# Reshaping a Nanobody's Grip on a Nudix Enzyme

The target is Nudix (nucleoside diphosphate linked moiety X)-type motif 5. The binder, a nanobody, covers a mostly greasy strand surface: Gly6, Gly8, Phe39, Ala41, Gly42 and Leu43, with Thr75, Cys84 and Thr86 nearby. Charge sits around it, at Asp5, Arg29 and Asp45, and Pro30 and Pro31 form a further edge.

Every structure and outcome here is computed, not measured.

Target sequence: NSAADGVGIIALLKRTLHKDCVVLVKQFRPPMGCHTLEFPAGLIDDNESAETAALRELKEETGYKGEVVGVTPVTCLDPGLSNCTTNIVMVNINGDDIENINPTQQLGKISDMNNAAVMYQSIIVLSLCL

Starting nanobody: QVQLQESGGGLVQTGGSLRLSCKASGRTSLINLMAWSRQAPGKQREFVASIYVSDGATYYSGSVKGRFTVSRDNAKETVYLQMNDLKPEDSAVYYCAAEVTLSALGLPLYASYWGRGTQVTVSS

Folding the sequences together gives this model.
């Protein structure tokens, strides 16, 4: 019943004249010395549902406004590696919506997490057509 | 959420030392790694040092290795950067970062948090 510690977001960008695409972010990971392609993700705030957290994080990291279409049960990849639990949230993005034509990241809210992105401009929104 | 606040910056002469602190608050039990980065005017932000919470393993950029030491307090909500033998090229805003691993269902997922930074100025 309780929400997980965080969310991971699988977001499909849907546009009338284009194939559906999965939205990813490109981030520099200093300990690895390279960029990685990752799904948007973040912690769930106090008194926030997994759905609300996913939409908030998607908007902050990519600028897209989406709608939730599904949420997985609470899960974790490997309890021995992390004590965190995660909901995976599936989101559809109406790419024809005016709000989504020129998406603007709100990276200041993530305590300049964009400093990975700002420092390297490493939060690059990508679309992988299916 | 996780909030980070840096302190300890200032003006120091070449060859001097400074110790930066970064206090974490909020959901700090979820942090798996803390790191320092820096950014000089007109330059891209660069990695300085990191420390893993689980085993204390540390990593350094080549430009600071041997001069800087990252460490973590037993209270575990504060990480430090001891900077020795400072040079004018070390002048920058220094940022603290924290990383939370959210991996699930075979997907490596991460959340990162950054502080607002603290200025270090090394004079000739």
């Amino acid at each position: 019943n309780s929400a997980a510690d965080g969310v991971g977001i699988i977001a499909l960008l849907k546009r009338t004249l284009h194939k559906d695409c999965v939205v990813l972010v490109k981030q520099f990971r200093p300990p690895m010395g390279c960029h990685t392609l990752e799904f948007p993700a973040g912690l769930i705030d106090d008194n926030e549902s997994a759905e609300t957290a996913a939409l908030r994080e998607l908007k902050e990291e990519t600028g897209y406004k989406g709608e939730v279409v599904g949420v997985t049960p609470v899960t974790c990849l490997d309890p021995g590696l992390s004590n965190c639990t995660t909901n995976i949230v599936m989101v559809n993005i109406n790419g024809d919506d005016i709000e989504n034509i020129n998406p603007t990241q709100q990276l200041g809210k993530i305590s300049d997490m964009n400093n990975a992105a700002v420092m390297y401009q490493s939060i690059i929104v990508l679309s992988l057509c299916l | 959420q996780v909030q980070l606040q840096e302190s300890g910056g200032g003006l120091v002469q070449t060859g001097g030392s400074l110790r930066l602190s970064c206090k974490a608050s909020g959901r700090t039990s979820l942090i798996n790694l803390m790191a320092w980065s820096r950014q000089a005017p007109g330059k891209q932000r660069e990695f300085v040092a990191s420390i893993y919470v689980s085993d204390g393993a540390t990593y350094y950029s080549g430009s600071v290795k041997g001069r800087f030491t990252v460490s973590r307090d037993n209270a575990k909500e504060t990480v430090y950067l001891q900077m020795n033998d400072l040079k004018p090229e070390d002048s920058a805003v220094y940022y603290c970062a924290a990383e939370v691993t959210l991996s699930a269902l075979g997907l490596p997922l991460y959340a990162s948090y950054w502080g607002r930074g603290t200025q270090v100025t090394v004079s000739s």

Numbering runs sequentially along each chain, not by an antibody scheme. In the starting design, the third binding loop (CDR3) does most of the work. Its Leu102, Leu107 and Leu109 meet the greasy surface, while Glu99 forms a salt bridge with target Arg29. From CDR1, Arg27 pairs with target Asp5. This design is the first current lead.

## Trial 1: Leu30→Phe/Leu105→Tyr/Leu109→Gln

After the Leu30→Phe/Leu105→Tyr/Leu109→Gln change, does predicted binding to the target go down? Yes, it goes down, and the current lead stays.

In the lead, Leu30 (CDR1) touches target Asp5, Leu43 and Cys84. In CDR3, Leu105 rests on Thr75, and Leu109 on Gly8, Phe39 and Ala41. The model places none of the replacements reliably. Polar Gln109 may suit that greasy patch poorly, but the trial does not separate the three changes.

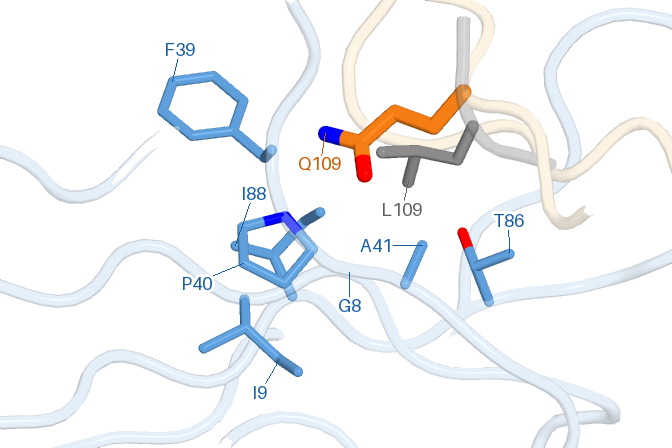
Close-up of Leu109→Gln, with the old side chain gray, the new one orange and target residues, including Gly8, Phe39 and Ala41, blue. Here and below, any dashes link polar atoms that lie close in one sampled model; the text counts only contacts that most of the models share.

## Trial 2: Tyr52→Phe/Leu107→Pro

Any predicted binding benefit from Tyr52→Phe/Leu107→Pro? None: the pair is a predicted liability, and the current lead is kept.

Tyr52, in CDR2, only grazes target Pro31, whereas Leu107 in CDR3 lies against target Phe39. Neither new side chain gets a dependable position. Proline is smaller than leucine and may cover less of Phe39, though the fault cannot be pinned on it alone.

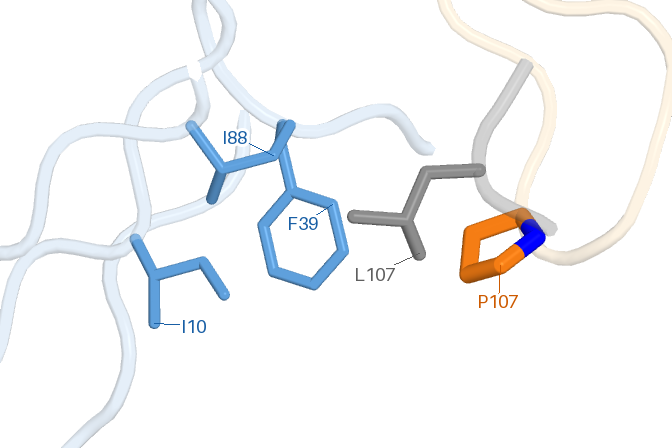
Close-up of Leu107→Pro, with target residues Ile10, Phe39 and Ile88.

## Trial 3: Leu102→Asn/Leu105→Phe/Ala111→Thr

Assume Leu102→Asn/Leu105→Phe/Ala111→Thr is introduced. Is binding to the target predicted to drop? Yes, it is predicted to drop, so the lead does not change.

All three positions are in CDR3. Leu102 nestles among target Gly6, Gly42, Leu43 and Cys84, and its backbone hydrogen-bonds to Thr86. Leu105 touches Thr75, and Ala111 lightly meets Gly42 and Leu43. The new contacts are unresolved. A likely problem is polar Asn102 in a largely nonpolar setting, but the other two changes could contribute.

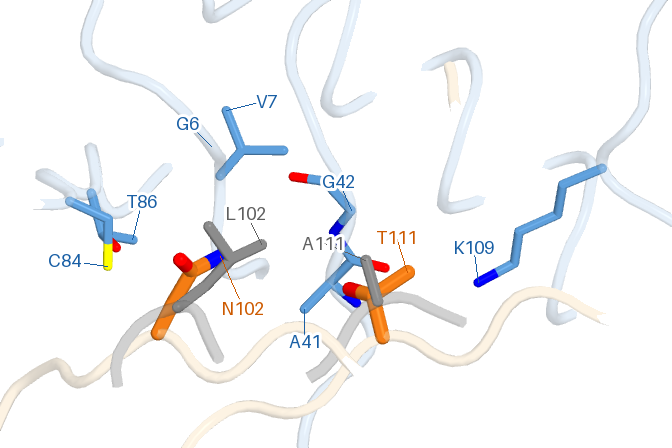
Close-up of Leu102→Asn and Ala111→Thr, with target residues including Gly6, Gly42, Cys84 and Thr86.

## Trial 4: Leu30→Phe/Val53→Thr/Leu105→Ala

Is Leu30→Phe/Val53→Thr/Leu105→Ala a favourable change for binding the target? Neutral: predicted binding is about the same, and none of it is carried forward.

Phe30 keeps Leu30's three target neighbours, Asp5, Leu43 and Cys84. Position 53, in CDR2, has no steady target contact before or after. Ala105 gives up Thr75 for a faint touch on Ile88. Elsewhere, binder Leu107 moves from target Phe39 to Ile88. The level result may reflect that both Phe30 and Ala105 remain nonpolar.

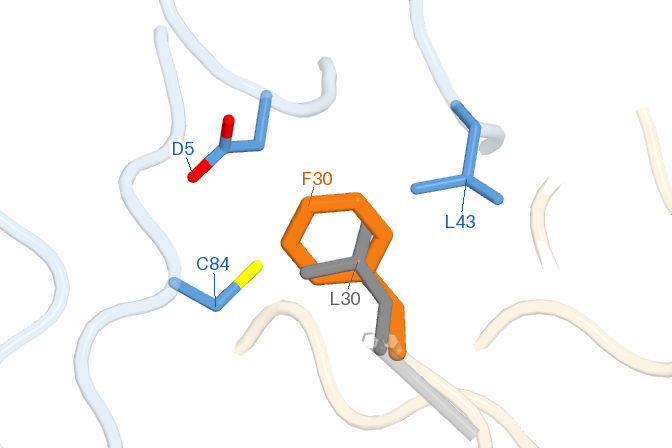
Close-up of Leu30→Phe, with target residues Asp5, Leu43 and Cys84.

## Trial 5: Leu105→Ile/Leu107→Ile/Tyr113→Leu

With Leu105→Ile/Leu107→Ile/Tyr113→Leu in place, does predicted binding go down? Yes, it goes down, and the current lead stands.

These CDR3 residues begin against target Thr75, Phe39 and Leu43 respectively. Afterwards, the model commits to no arrangement for any of them. Tyr113→Leu removes an aromatic ring beside Leu43, which may matter; the two isoleucines remain possible causes too.

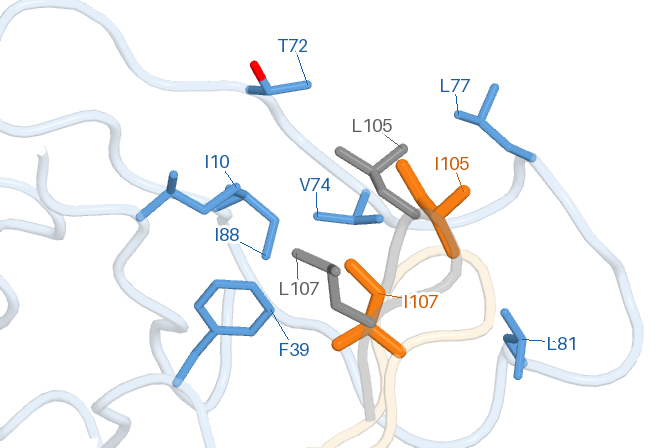
Close-up of Leu105→Ile and Leu107→Ile, with target residues including Phe39, Thr72, Leu77 and Ile88.

## Trial 6: Ser50→Asn/Leu107→Phe/Leu109→Ile

Does Ser50→Asn/Leu107→Phe/Leu109→Ile bring any predicted binding benefit? None. It is predicted to be a liability, and the lead survives intact.

Ser50, in CDR2, makes only slight contact with target Pro31. Leu107 and Leu109 share target Phe39, and Leu109 also reaches Gly8 and Ala41. Both CDR3 replacements are still greasy, so lost polarity match is no explanation. With the new positions uncertain, the contacts do not show what went wrong.

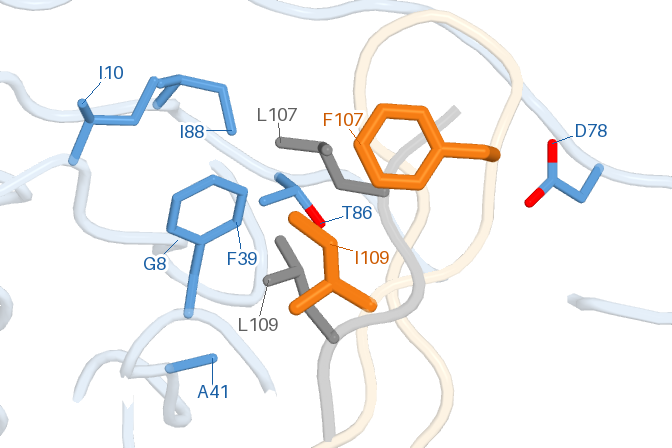
Close-up of Leu109→Ile and Leu107→Phe, with target residues including Gly8, Phe39, Ala41 and Ile88.

## Trial 7: Leu33→Ile/Glu99→Phe/Leu105→Ser

Suppose Leu33→Ile/Glu99→Phe/Leu105→Ser is made. Is binding predicted to drop? Yes, predicted to drop, with the current lead unchanged.

Leu33 (CDR1) sits on target Pro31, Glu99 (CDR3) pairs with target Arg29, and Leu105 touches Thr75. No replacement has a trustworthy placement. Phenylalanine has no negative charge to offer Arg29, so the lost salt bridge is a plausible reason, though not an isolated one.

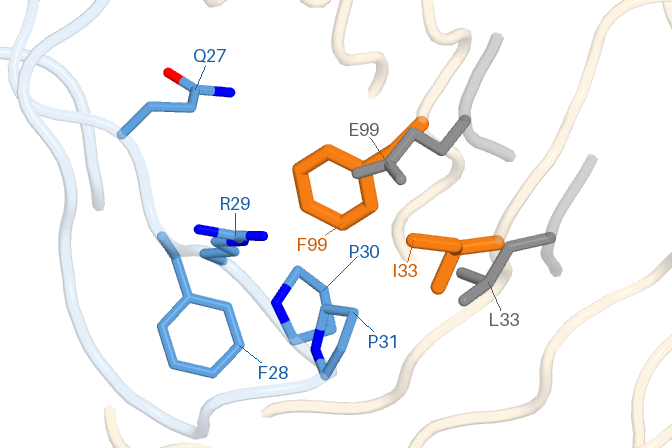
Close-up of Glu99→Phe and Leu33→Ile, with target residues including Arg29, Pro30 and Pro31.

## Trial 8: Leu33→Phe/Leu102→Ile/Tyr113→Asp

Could Leu33→Phe/Leu102→Ile/Tyr113→Asp be a favourable change for binding the target? No, the prediction is unfavourable, and the lead remains as it was.

Before the change, Leu33 meets Pro31, Leu102 occupies the Gly6, Gly42, Leu43 and Cys84 region, and Tyr113 lies on Leu43. The model is unsure where each new side chain goes. Asp113 puts a negative charge where an aromatic ring met greasy Leu43, which probably fits badly; the other changes may also weigh in.

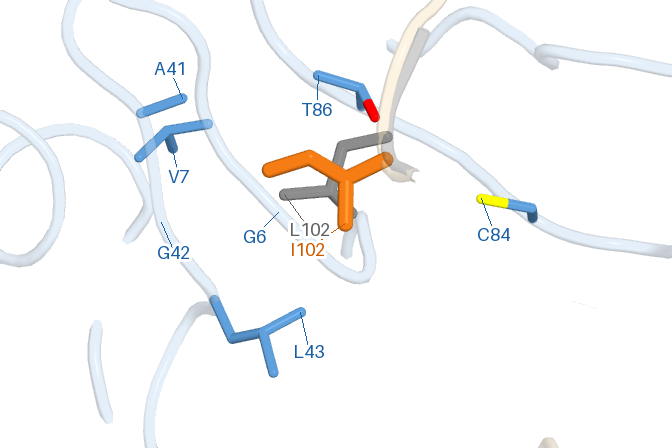
Close-up of Leu102→Ile, with target residues including Gly6, Gly42, Leu43, Cys84 and Thr86.

## Trial 9: Tyr52→Asn/Leu105→Val

After Tyr52→Asn/Leu105→Val, does predicted binding to the target go down? No, it stays about level, and the current lead is retained.

Asn52 loses the faint touch on target Pro31. Val105 swaps Thr75 for neighbouring Cys76, and unchanged Leu102 lets go of Leu43. Valine is smaller than leucine but still nonpolar, which may be why position 105 tolerates it here.

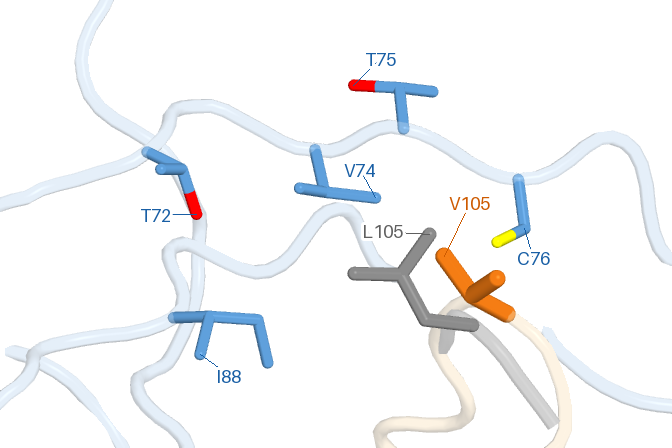
Close-up of Leu105→Val, with target residues including Thr75, Cys76 and Ile88.

## Trial 10: Leu102→Trp/Ala104→Val/Ser112→Asn

Any predicted gain in binding from Leu102→Trp/Ala104→Val/Ser112→Asn? None; it is a predicted liability, and nothing is carried forward.

Leu102 begins among Gly6, Gly42, Leu43 and Cys84, Ala104 against Thr86, and Ser112 hydrogen-bonded to Arg29, all on the target. Their replacements have no settled contacts. Tryptophan is much larger than leucine and may be too bulky there, but three changes came together.

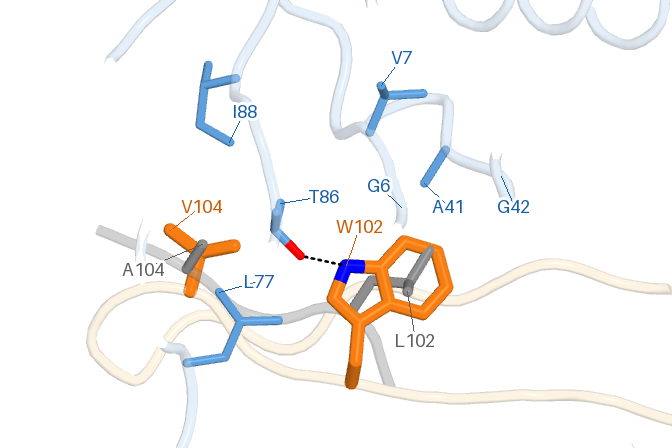
Close-up of Leu102→Trp and Ala104→Val, with target residues including Gly6, Gly42, Leu77 and Thr86.

## Trial 11: Leu109→Phe

Assume Leu109→Phe is introduced alone. Is binding to the target predicted to drop? No, it is predicted to rise, and Phe109 enters the current lead.

Phe109 keeps Leu109's contacts with target Gly8, Phe39 and Ala41, and adds Ile88. There are costs: Leu107 leaves Phe39, and Ser112 loses its hydrogen bond to Arg29. The larger aromatic side chain probably covers more greasy surface, enough to outweigh them. As a single change, it earns the predicted credit itself.

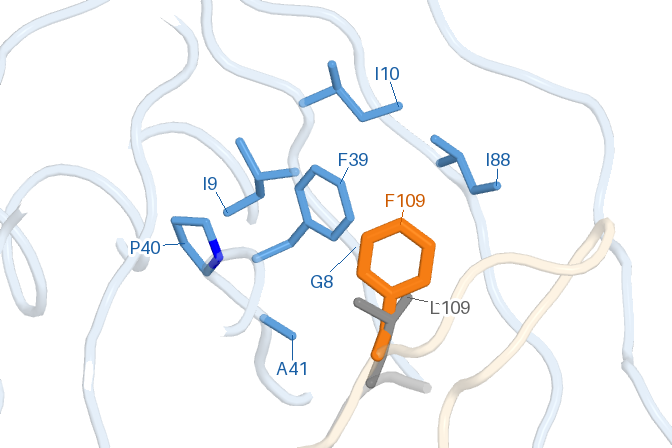
Close-up of Leu109→Phe, with target residues including Gly8, Phe39, Ala41 and Ile88.

## Trial 12: Leu30→Val/Thr101→Asn

Is Leu30→Val/Thr101→Asn a favourable change for binding the target? Yes, predicted favourable, and both changes join the lead.

Val30 stays on target Leu43 and Cys84 but leaves Asp5. In CDR3, Thr101 makes only light contact with Ser82 and Cys84, whereas the backbone of Asn101 hydrogen-bonds to Ser82. Leu102 loses Leu43. The new hydrogen bond may help, but the two changes are not tested apart.

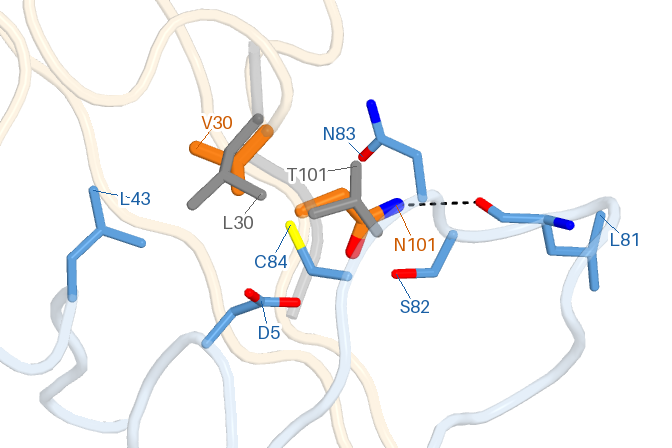
Close-up of Leu30→Val and Thr101→Asn, with target residues including Asp5, Leu43, Ser82 and Cys84.

## Trial 13: Ser103→Asp/Gly106→Arg

Does predicted binding go down after Ser103→Asp/Gly106→Arg? Yes, it goes down, so the current lead is kept.

Ser103, in CDR3, shares a backbone-to-backbone hydrogen bond with target Leu77. Asp103 loses it, keeping slight contact with Leu77 and Thr86. Arg106, like Gly106, only brushes Leu77. Gln1 gains a hydrogen bond to target Glu57, and Ala104 reaches Ile88, without rescuing the prediction. Charged side chains beside greasy Leu77 are a plausible drawback, but the pair is not separated.

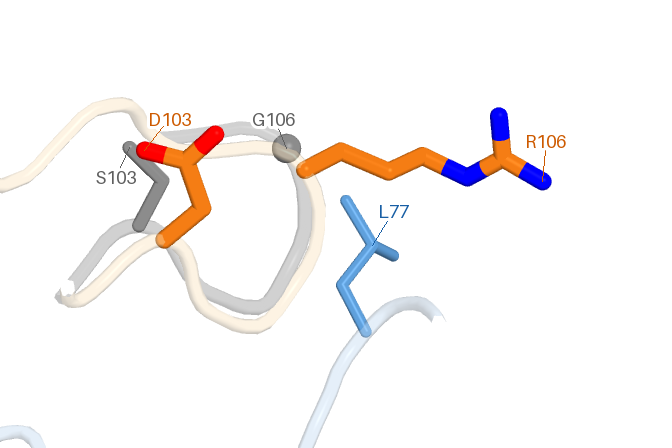
Close-up of Ser103→Asp and Gly106→Arg, with target residue Leu77.

## Trial 14: Val100→Ile/Ala111→Val/Ser112→Thr

Any predicted benefit from Val100→Ile/Ala111→Val/Ser112→Thr? Yes, a predicted benefit, and all three CDR3 changes enter the lead.

Ile100 stays on target Leu43. Val111 turns Ala111's light touch on Ala41 and Gly42 into firmer contact, and Thr112 trades a glancing touch on Gln27 for contact with Pro30. Leu102 loses Gly42. Slightly larger side chains probably fill the surface better, though the gain belongs to the trio.

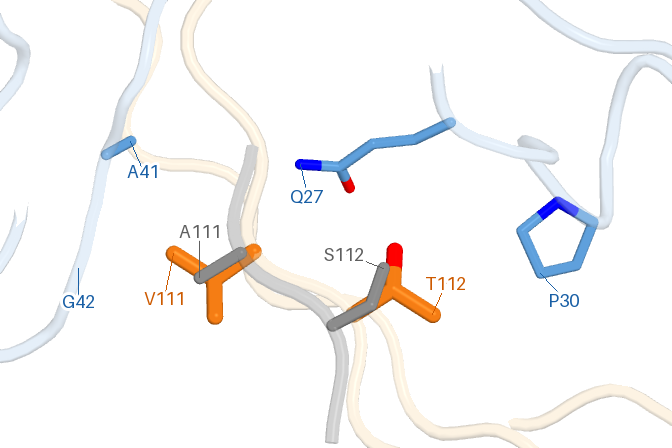
Close-up of Ala111→Val and Ser112→Thr, with target residues Gln27, Pro30, Ala41 and Gly42.

## Trial 15: Leu105→Pro/Phe109→Leu/Val111→Pro

Were Leu105→Pro/Phe109→Leu/Val111→Pro made, would binding be predicted to drop? Yes, predicted to drop, leaving the current lead in place.

Pro105 keeps only a weak touch on target Thr75 and loses Ile88. Leu109 also loses Ile88 while regaining Ala41, and Pro111 still meets Ala41 and Gly42. The whole binder shifts: Arg27 loses its hydrogen bond to Asp5's backbone, and Ile100 leaves Leu43. Reduced greasy contact with Ile88 may contribute, but no single change can be blamed.

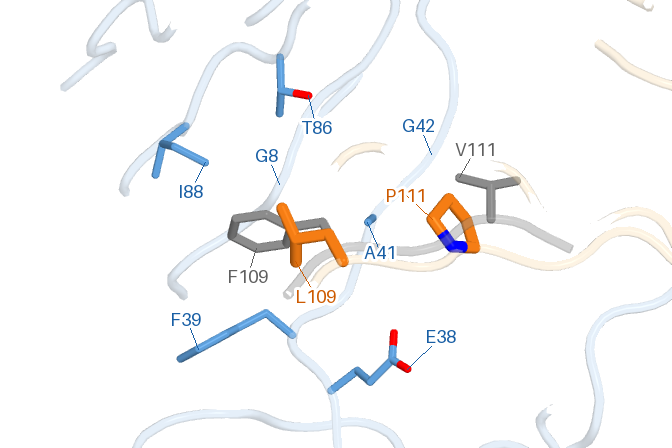
Close-up of Phe109→Leu and Val111→Pro, with target residues including Gly8, Phe39, Ala41, Gly42 and Ile88.

## Trial 16: Ser54→Gly

Is Ser54→Gly, a lone CDR2 change, favourable for binding the target? Neutral: predicted binding is about the same, and the lead keeps Ser54.

Neither residue has a steady target contact, which probably explains the small effect. Ile100 loses its contact with target Leu43, yet the prediction does not clearly move.

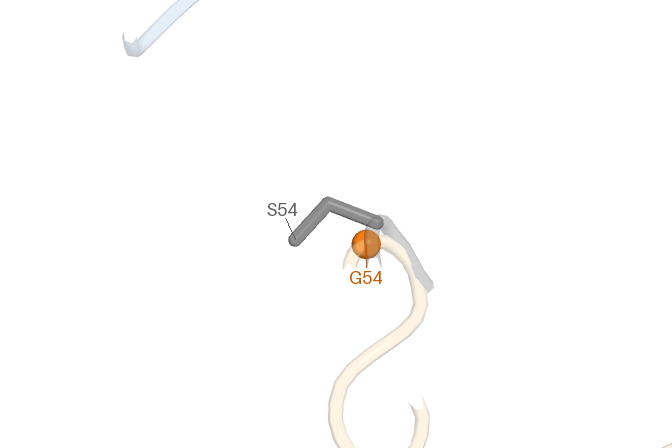
Close-up of Ser54→Gly, where no target residue is close enough to be drawn.

## The final design

The overall best is the lead from Trial 14, carrying Leu30→Val, Val100→Ile, Thr101→Asn, Leu109→Phe, Ala111→Val and Ser112→Thr. It is predicted to bind far better than the starting design, with moderate confidence in its modelled interface.

Final nanobody: QVQLQESGGGLVQTGGSLRLSCKASGRTSVINLMAWSRQAPGKQREFVASIYVSDGATYYSGSVKGRFTVSRDNAKETVYLQMNDLKPEDSAVYYCAAEINLSALGLPFYVTYWGRGTQVTVSS

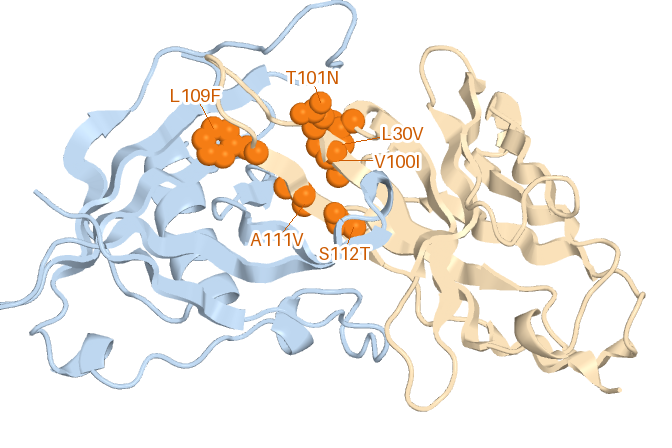
The whole final complex, with the target pale blue, the binder pale orange and the side chains that differ from the start shown as orange spheres.

## What this target wants from a binder

The predictions favor a greasy CDR3 centre. Position 109 gives the clearest lesson: a large aromatic side chain reaches Gly8, Phe39 and Ile88, and Phe109 is the one improvement tested alone. Glutamine, isoleucine and a return to leucine all appear in weaker combinations.

At 102, the predictions favor keeping leucine against Gly6 and Cys84, with its backbone bonded to Thr86; asparagine, isoleucine and tryptophan each appear only in losing combinations. Position 111 seems to suit a compact nonpolar side chain such as valine beside Ala41 and Gly42. Position 105 is more forgiving of small nonpolar residues: alanine and valine appear in level trials, but serine, proline and larger aromatics only in losing ones.

Around this centre, polar contacts matter. The modelled interface keeps a negative charge at 99 for Arg29, Arg27 bonded to the backbones of Asp5 and Ile44, and backbone hydrogen bonds from 101 to Ser82 and from 103 to Leu77. Tyr113 is best left aromatic beside Leu43, since leucine and aspartate both coincide with losses.

What to avoid, with doubt wherever changes came together, is charge at 103 and 106 near Leu77, polarity at 102 or 109, and the loss of Glu99. CDR2 positions 52 to 54 offer little leverage: they touch the target faintly or not at all.